Designing an antibody Fv against a Microbacteriaceae cupin domain-containing protein

Target sequence: MTELNSHLLDIATAELAPSPAPARIVSGDPTCKEKVIVDTGSLEIGVWEVTPGVFDSVKHDIGEVVQFVSGAGRIEHPDGTVSPIAAGVVVEFLPGWTGTWYIEETTRKLYTIYKTAPAQA

Starting design, with each chain numbered sequentially: VH: EVQLQQSGPGLVKPSQTLSLTCAISGDSVSNPFTYWNWIRQSPSRGLEWLGRTLLFLGVVNDYAVSVKSRITINPDTSKNQFSLQLNSVTPEDTAVYYCARDSLIETKTIYLYVLDVWGQGTMVTVSS VL: QAVVTQPASVSGSPGQSITISCTGTSSDIGAGSYISWYQQHPGKAPKLIIYENSERASGISYRFSGSKSGNTASLTISGLQAEDEANYYCSSFYNERSFGGGTKVTVL

In silico complex, binder last:
Amino acid sequence: MTELNSHLLDIATAELAPSPAPARIVSGDPTCKEKVIVDTGSLEIGVWEVTPGVFDSVKHDIGEVVQFVSGAGRIEHPDGTVSPIAAGVVVEFLPGWTGTWYIEETTRKLYTIYKTAPAQA
Amino acid sequence: EVQLQQSGPGLVKPSQTLSLTCAISGDSVSNPFTYWNWIRQSPSRGLEWLGRTLLFLGVVNDYAVSVKSRITINPDTSKNQFSLQLNSVTPEDTAVYYCARDSLIETKTIYLYVLDVWGQGTMVTVSS
Amino acid sequence: QAVVTQPASVSGSPGQSITISCTGTSSDIGAGSYISWYQQHPGKAPKLIIYENSERASGISYRFSGSKSGNTASLTISGLQAEDEANYYCSSFYNERSFGGGTKVTVL
């Protein structure tokens, strides 16, 4: 029987599976876990978690919207502005974004990755 | 009150290494919300950012592309200072060198780093 | 590479207002960037006067104001005084910090 809808009832405590560590680690030894909720090929929604460390990140031909569920740290953007990492914070990464994540405490996010929208944004 | 006090030789021979030190009082080189910068100034190039260092679970360095192959910036937590080393200098490296603090500031709308405290400057001449 | 351009000099009489421009020479650099301004008297280190395009640093006179529109930031000094005679630098950050070439302000 095929389920009609995807769901995850408690993203704060959901059990996640190991996923690849960040590709470019600057400091520390961060490790990652994730659970994909929705994947249509052009849209992916999931939960991701990382342990303390510093790593560089690039969004090639995708955009990402993140809501942080828990954790502490910051994200440094290429224009020198900084987004804090804390529960309830939302950050958008436009396609082509590069920047650095500073993870102070194990951090969990709800993420949405997209390829086609919002091109006009 | 945060103060930055620079030291180091004012004359360096070509092909040698330029070495400067910036001592910090009123703050810590290990402050995880603060980058420690080196910037230089010459008549031909004006103000030129060289790079910065931050301690966050280890050393995080950013270097200007123009000097990346020759520059090293090191924090020293035991002395509460940070250093600049610039290898293989030429007369074009003659400048006044500044250290500067780049503090994370929360405004009503954003967070950003601001160069808010500067050292007194050190004139370094590269000549035979 | 962020490149910001300033006029070489600006002059004014005591009590007047002057404006110094700072223009990104690349459209990619001017949009969305946050500009800071520094004052430098001869023989002294630069001193932060404006950050975040328009925010005055601690202890800076209200006579100094900043703004930004598109690729151009402006520093305005009102009520010009002899002590305002100095070099003024704008700065932007995009992966690296860049400084303008500086503007010498002369008080006539």

Every structure and binding outcome here comes from computation, not experiment.

Does swapping VH leucine 57 to lysine, VH valine 60 to leucine and VL phenylalanine 93 to glutamate improve or worsen predicted binding? It worsens it greatly, and the starting design remains the reference. VH Leu57 lies against target Pro52, VH Val60 against target Val26, Val54 and Tyr102, and VL Phe93 against target Pro78, Asp79 and Gly80. The variant cannot be placed reliably, so burying new charges is only a possible cause.

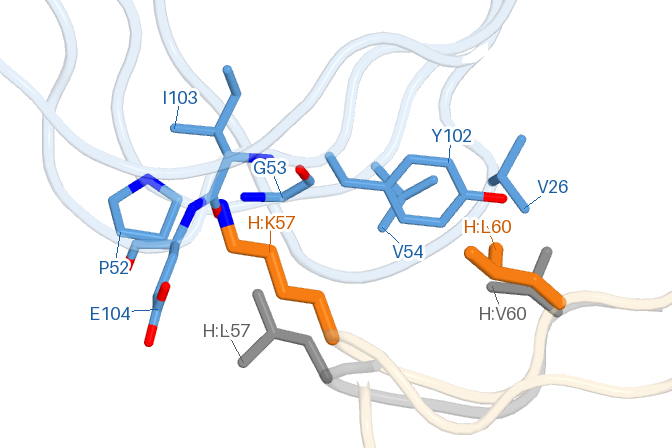
VH leucine 57 to lysine and valine 60 to leucine, overlaid on the earlier pose near target Pro52, Val54 and Tyr102, with old side chains gray, new ones orange and target residues blue. Each close-up shows one of several predicted models, with close polar atoms joined by dashes; some don't hold up in repeat predictions, and the text doesn't count them.

If only predicted gains count, does VH threonine 34 to serine with VH tyrosine 35 to lysine qualify? It does, and becomes the reference. In CDR-H1, VH Tyr35 hydrogen-bonds to target Glu76 and Tyr102, whereas lysine forms a salt bridge with Glu76. VH Leu104 also gains contact with target Arg74. Neither residue at VH 34 holds the target, so the charge pair is the likelier cause.

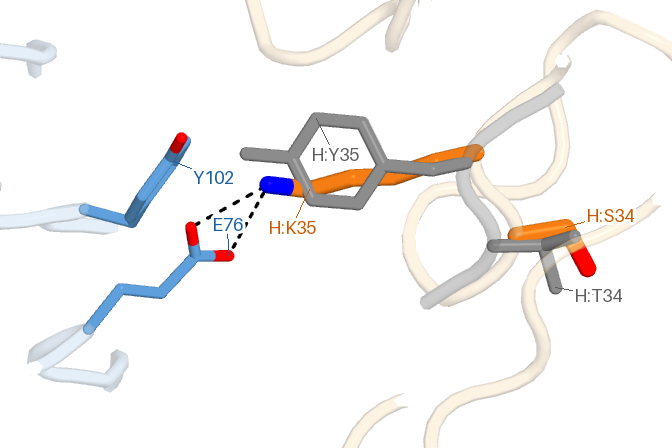
VH threonine 34 to serine and tyrosine 35 to lysine, with target Glu76 and Tyr102.

What is the predicted outcome of VH tyrosine 111 to histidine with VL tyrosine 94 to histidine? A reduction in binding. In CDR-H3, VH His111 keeps the backbone hydrogen bond to target Val82 but loses Pro84. In CDR-L3, VL His94 only grazes target Pro78, where tyrosine covers Pro78 and Asp79. The smaller, more polar rings probably cover these surfaces less well.

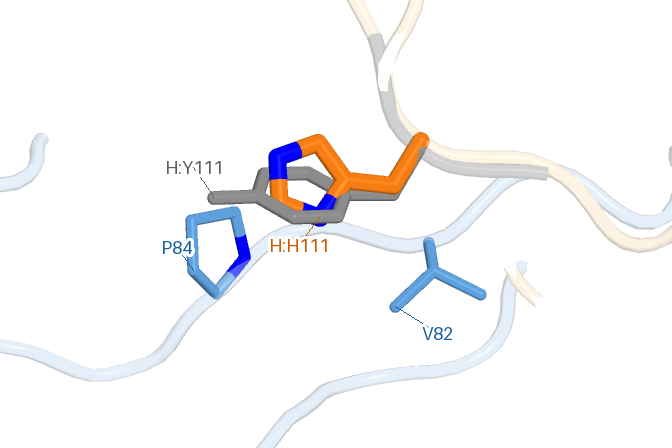
VH tyrosine 111 to histidine, with target Val82 and Pro84.

Good or bad for predicted binding: VH tyrosine 111 to leucine, VH aspartate 116 to alanine and VL tyrosine 94 to glycine? Bad. VH Leu111 preserves the contacts with target Val82 and Pro84, and VH 116 has no lasting contact either way. VL Gly94 gives up target Pro78 and Asp79, while VH packing on target Arg74 and Tyr102 thins. The cost may be spread over these losses.

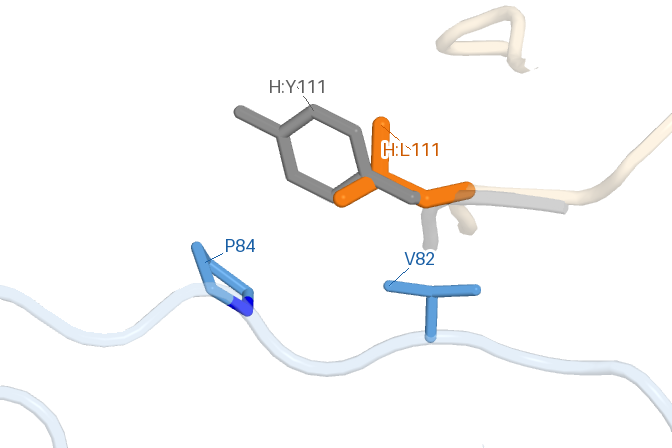
VH tyrosine 111 to leucine, with target Val82 and Pro84.

After VH lysine 35 to tyrosine and VL phenylalanine 93 to arginine, how well is the design expected to bind? Probably far less well. VH Tyr35 regains its hydrogen bonds at the price of the salt bridge to target Glu76. VL Arg93 abandons the target's Pro78 to Gly80 stretch, finding no steady partner even in Asp79.

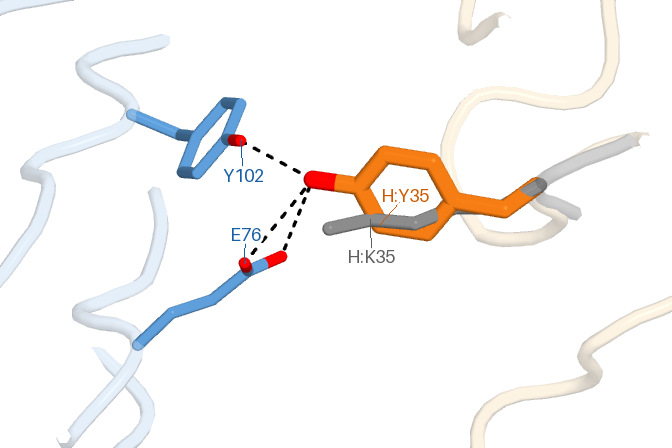
VH lysine 35 to tyrosine, with target Glu76 and Tyr102.

Does VH leucine 54 to valine with VL tyrosine 94 to glutamate improve or worsen predicted binding? Neither; it looks neutral, and the reference stays. The shorter VH Val54 only brushes target Tyr102, and VL Glu94 slackens on target Pro78 and Asp79. A new hydrogen bond from VH Lys35 to target Tyr102 may compensate, or the weakened contacts may matter little.

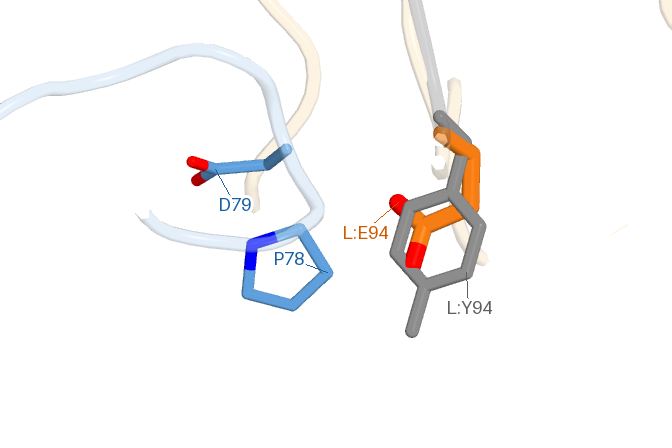
VL tyrosine 94 to glutamate, with target Pro78 and Asp79.

Does VH lysine 35 to tyrosine with VL tyrosine 94 to alanine qualify as a predicted gain? It doesn't; computed binding falls sharply. The salt bridge to target Glu76 goes again, and VL Ala94 scarcely reaches target Pro78. Since the previous design tolerates weak contact at VL 94, suspicion falls mainly on losing the lysine.

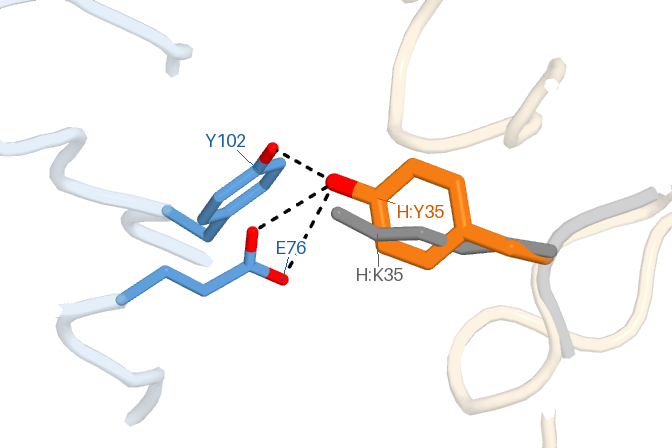
VH lysine 35 to tyrosine, with target Glu76 and Tyr102.

What is the predicted outcome of VH leucine 57 to phenylalanine with VH tyrosine 111 to tryptophan? An improvement, and a new reference. In CDR-H2, VH Phe57 keeps target Pro52 but drops Gly53. VH Trp111 holds target Val82 and Pro84 as tyrosine does. Its broader ring may cover that nonpolar patch better, but the contacts alone do not explain the gain.

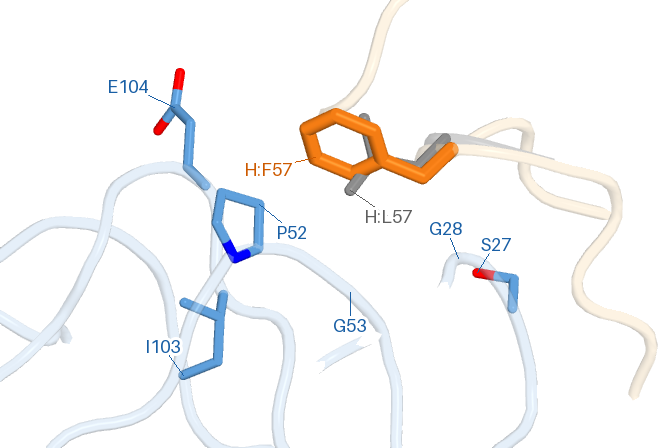
VH leucine 57 to phenylalanine, with target Pro52 and Gly53.

Good or bad for predicted binding: VL phenylalanine 93 to leucine and VL tyrosine 94 to phenylalanine? Bad. VL 93, which in this reference rests only on target Gly80, still does so, and VL 94 still covers target Pro78 and Asp79. Farther away, VH Val60 loses target Tyr102 and VH Phe57 gains a backbone hydrogen bond to target Ser27. No clear cause emerges.

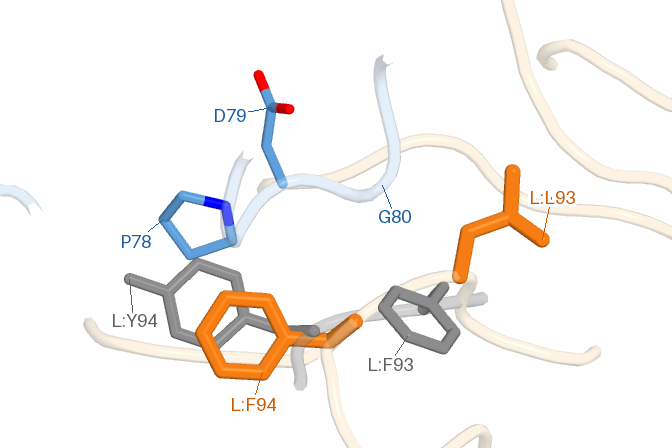
VL phenylalanine 93 to leucine and tyrosine 94 to phenylalanine, with target Pro78, Asp79 and Gly80.

After VH proline 32 to aspartate, VL phenylalanine 93 to asparagine and VL tyrosine 94 to methionine, how well is the design expected to bind? Probably less well. VH Asp32 keeps the backbone hydrogen bond to target Arg74 but brings a negative charge near Glu104. VL Asn93 hydrogen-bonds to the target's Gly80 backbone, yet VL Met94 loses target Pro78, as does the backbone of VL Asn95. Repulsion and a looser CDR-L3 could both contribute.

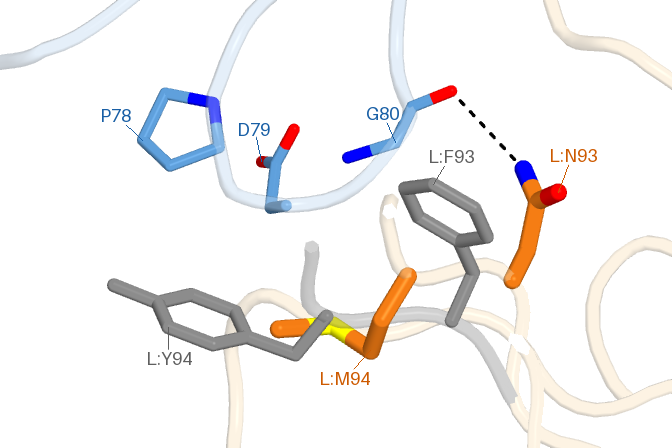
VL phenylalanine 93 to asparagine and tyrosine 94 to methionine, with target Pro78, Asp79 and Gly80.

Does VH leucine 104 to arginine with VL asparagine 95 to leucine improve or worsen predicted binding? It worsens it. VL Leu95 keeps the backbone bond to target Pro78 and adds packing there. VH Arg104, however, loses leucine's hold on target Arg74 and Val82, and VH Trp111 trades target Pro84 for Arg74. A positive charge probably suits this spot beside Arg74 poorly.

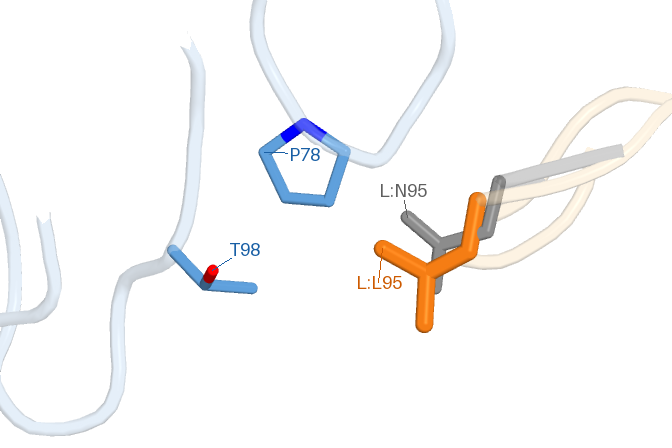
VL asparagine 95 to leucine, with target Pro78 and Thr98.

Do VH phenylalanine 57 to tyrosine, VH glycine 58 to serine and VL phenylalanine 93 to tyrosine together qualify as a predicted gain? They don't; computed binding goes down. VH Tyr57 adds a hydrogen bond to the target's Glu104 backbone, VH Ser58 bonds to target Ser27, and VL Tyr93 spreads over target Pro78 to Gly80, though VL Tyr94 loses Asp79. These mostly added contacts leave the decline unexplained; shedding water from new hydroxyls might outweigh them.

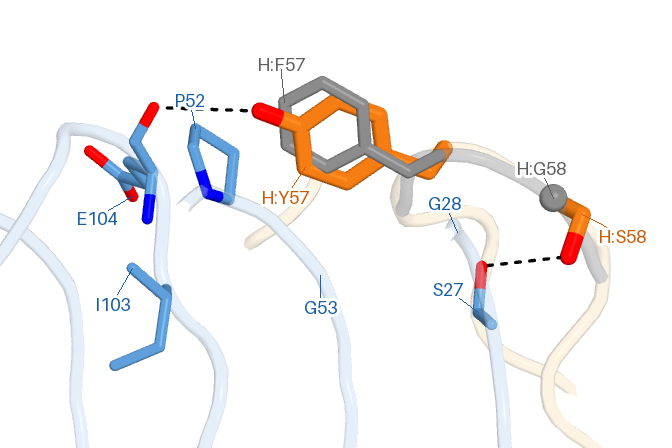
VH phenylalanine 57 to tyrosine and glycine 58 to serine, with target Ser27, Pro52 and Glu104.

What is the predicted outcome of VH phenylalanine 56 to tyrosine, VH phenylalanine 57 to leucine and VL asparagine 95 to leucine? An improvement, making this the reference. VH Phe56 occupies a patch formed by target Val54, Tyr102, Ile103 and Glu104. Tyrosine instead lies on Arg74 and Tyr102 and hydrogen-bonds to Glu104, while VH Leu57 takes over the patch and the backbone bond to target Ser27. VL Leu95 adds packing on target Pro78. The rearranged CDR-H2 plausibly helps, though no swap is tested alone.

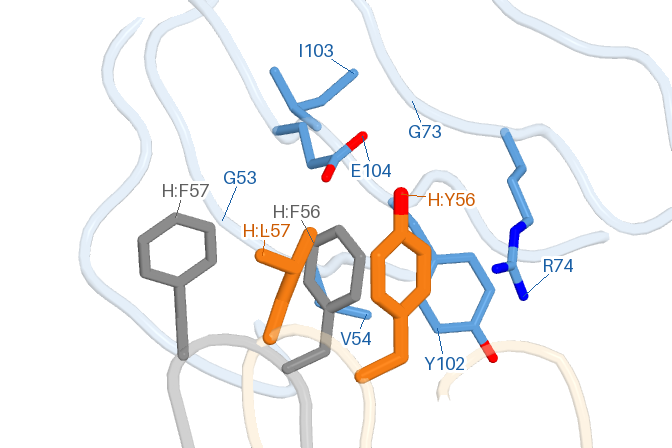
VH phenylalanine 56 to tyrosine and phenylalanine 57 to leucine, with target Val54, Arg74, Tyr102 and Glu104.

Good or bad for predicted binding: VH tyrosine 56 to tryptophan and VL phenylalanine 93 to asparagine? Very bad. VH Trp56 gives up the hydrogen bond to target Glu104 and moves into the Val54 patch, displacing VH Leu57 toward target Pro52. VL Asn93 only skims target Pro78 to Gly80, which phenylalanine covers in this reference. Either disruption could be costly.

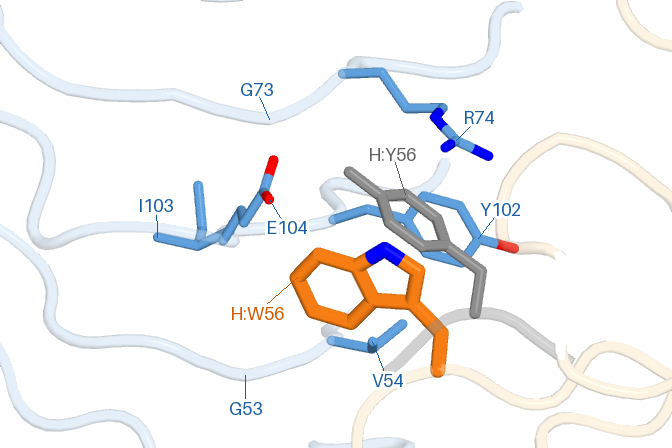
VH tyrosine 56 to tryptophan, with target Val54, Arg74, Tyr102 and Glu104.

After VH tyrosine 113 to asparagine and VL tyrosine 34 to glycine, how well is the design expected to bind? Probably far less well. VH Tyr113 hydrogen-bonds to target Arg74 and Glu76 and lies against Glu76 and Val82; asparagine seems too short to do the same. VL Gly34 has no side chain to replace tyrosine on target Thr81, and CDR-H2 contacts shift too.

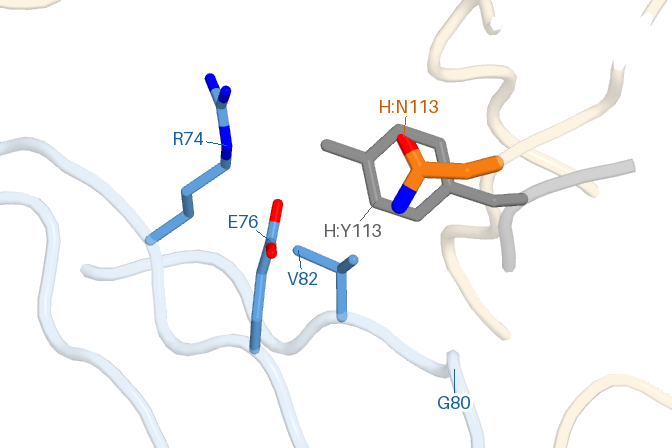
VH tyrosine 113 to asparagine, with target Arg74, Glu76 and Val82.

The best design carries VH Ser34, Lys35, Tyr56 and Trp111 with VL Leu95, and is predicted to bind far better than the start, with a confidently modelled interface.

Its sequence: VH: EVQLQQSGPGLVKPSQTLSLTCAISGDSVSNPFSKWNWIRQSPSRGLEWLGRTLLYLGVVNDYAVSVKSRITINPDTSKNQFSLQLNSVTPEDTAVYYCARDSLIETKTIWLYVLDVWGQGTMVTVSS VL: QAVVTQPASVSGSPGQSITISCTGTSSDIGAGSYISWYQQHPGKAPKLIIYENSERASGISYRFSGSKSGNTASLTISGLQAEDEANYYCSSFYLERSFGGGTKVTVL

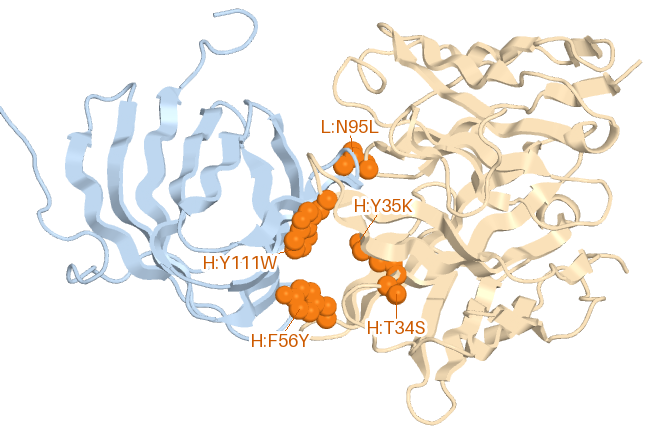
The whole final complex, with the target pale blue, the binder pale orange and side chains that differ from the start as orange spheres.

The predictions favor lysine at VH 35 to pair with target Glu76, and tyrosine at VH 113 to bridge Arg74 and Glu76. Along the target's Val82 and Pro84 they favor nonpolar bulk, with leucine at VH 104 and tryptophan at VH 111. Around target Tyr102 they favor VH Tyr56 reaching Glu104, with VH Leu57 and Val60 packed against Val54. The target's Pro78 to Thr81 stretch is best met by VL Phe93, Leu95 and Tyr34, while VL 94 appears more tolerant.

They disfavor replacing VL Phe93, shrinking the tyrosines at VH 113 and VL 34, and placing like charges beside target Arg74 or Glu104, and extra hydrogen bonds do not assure a gain. Because every design combines swaps, each single-position preference remains an inference.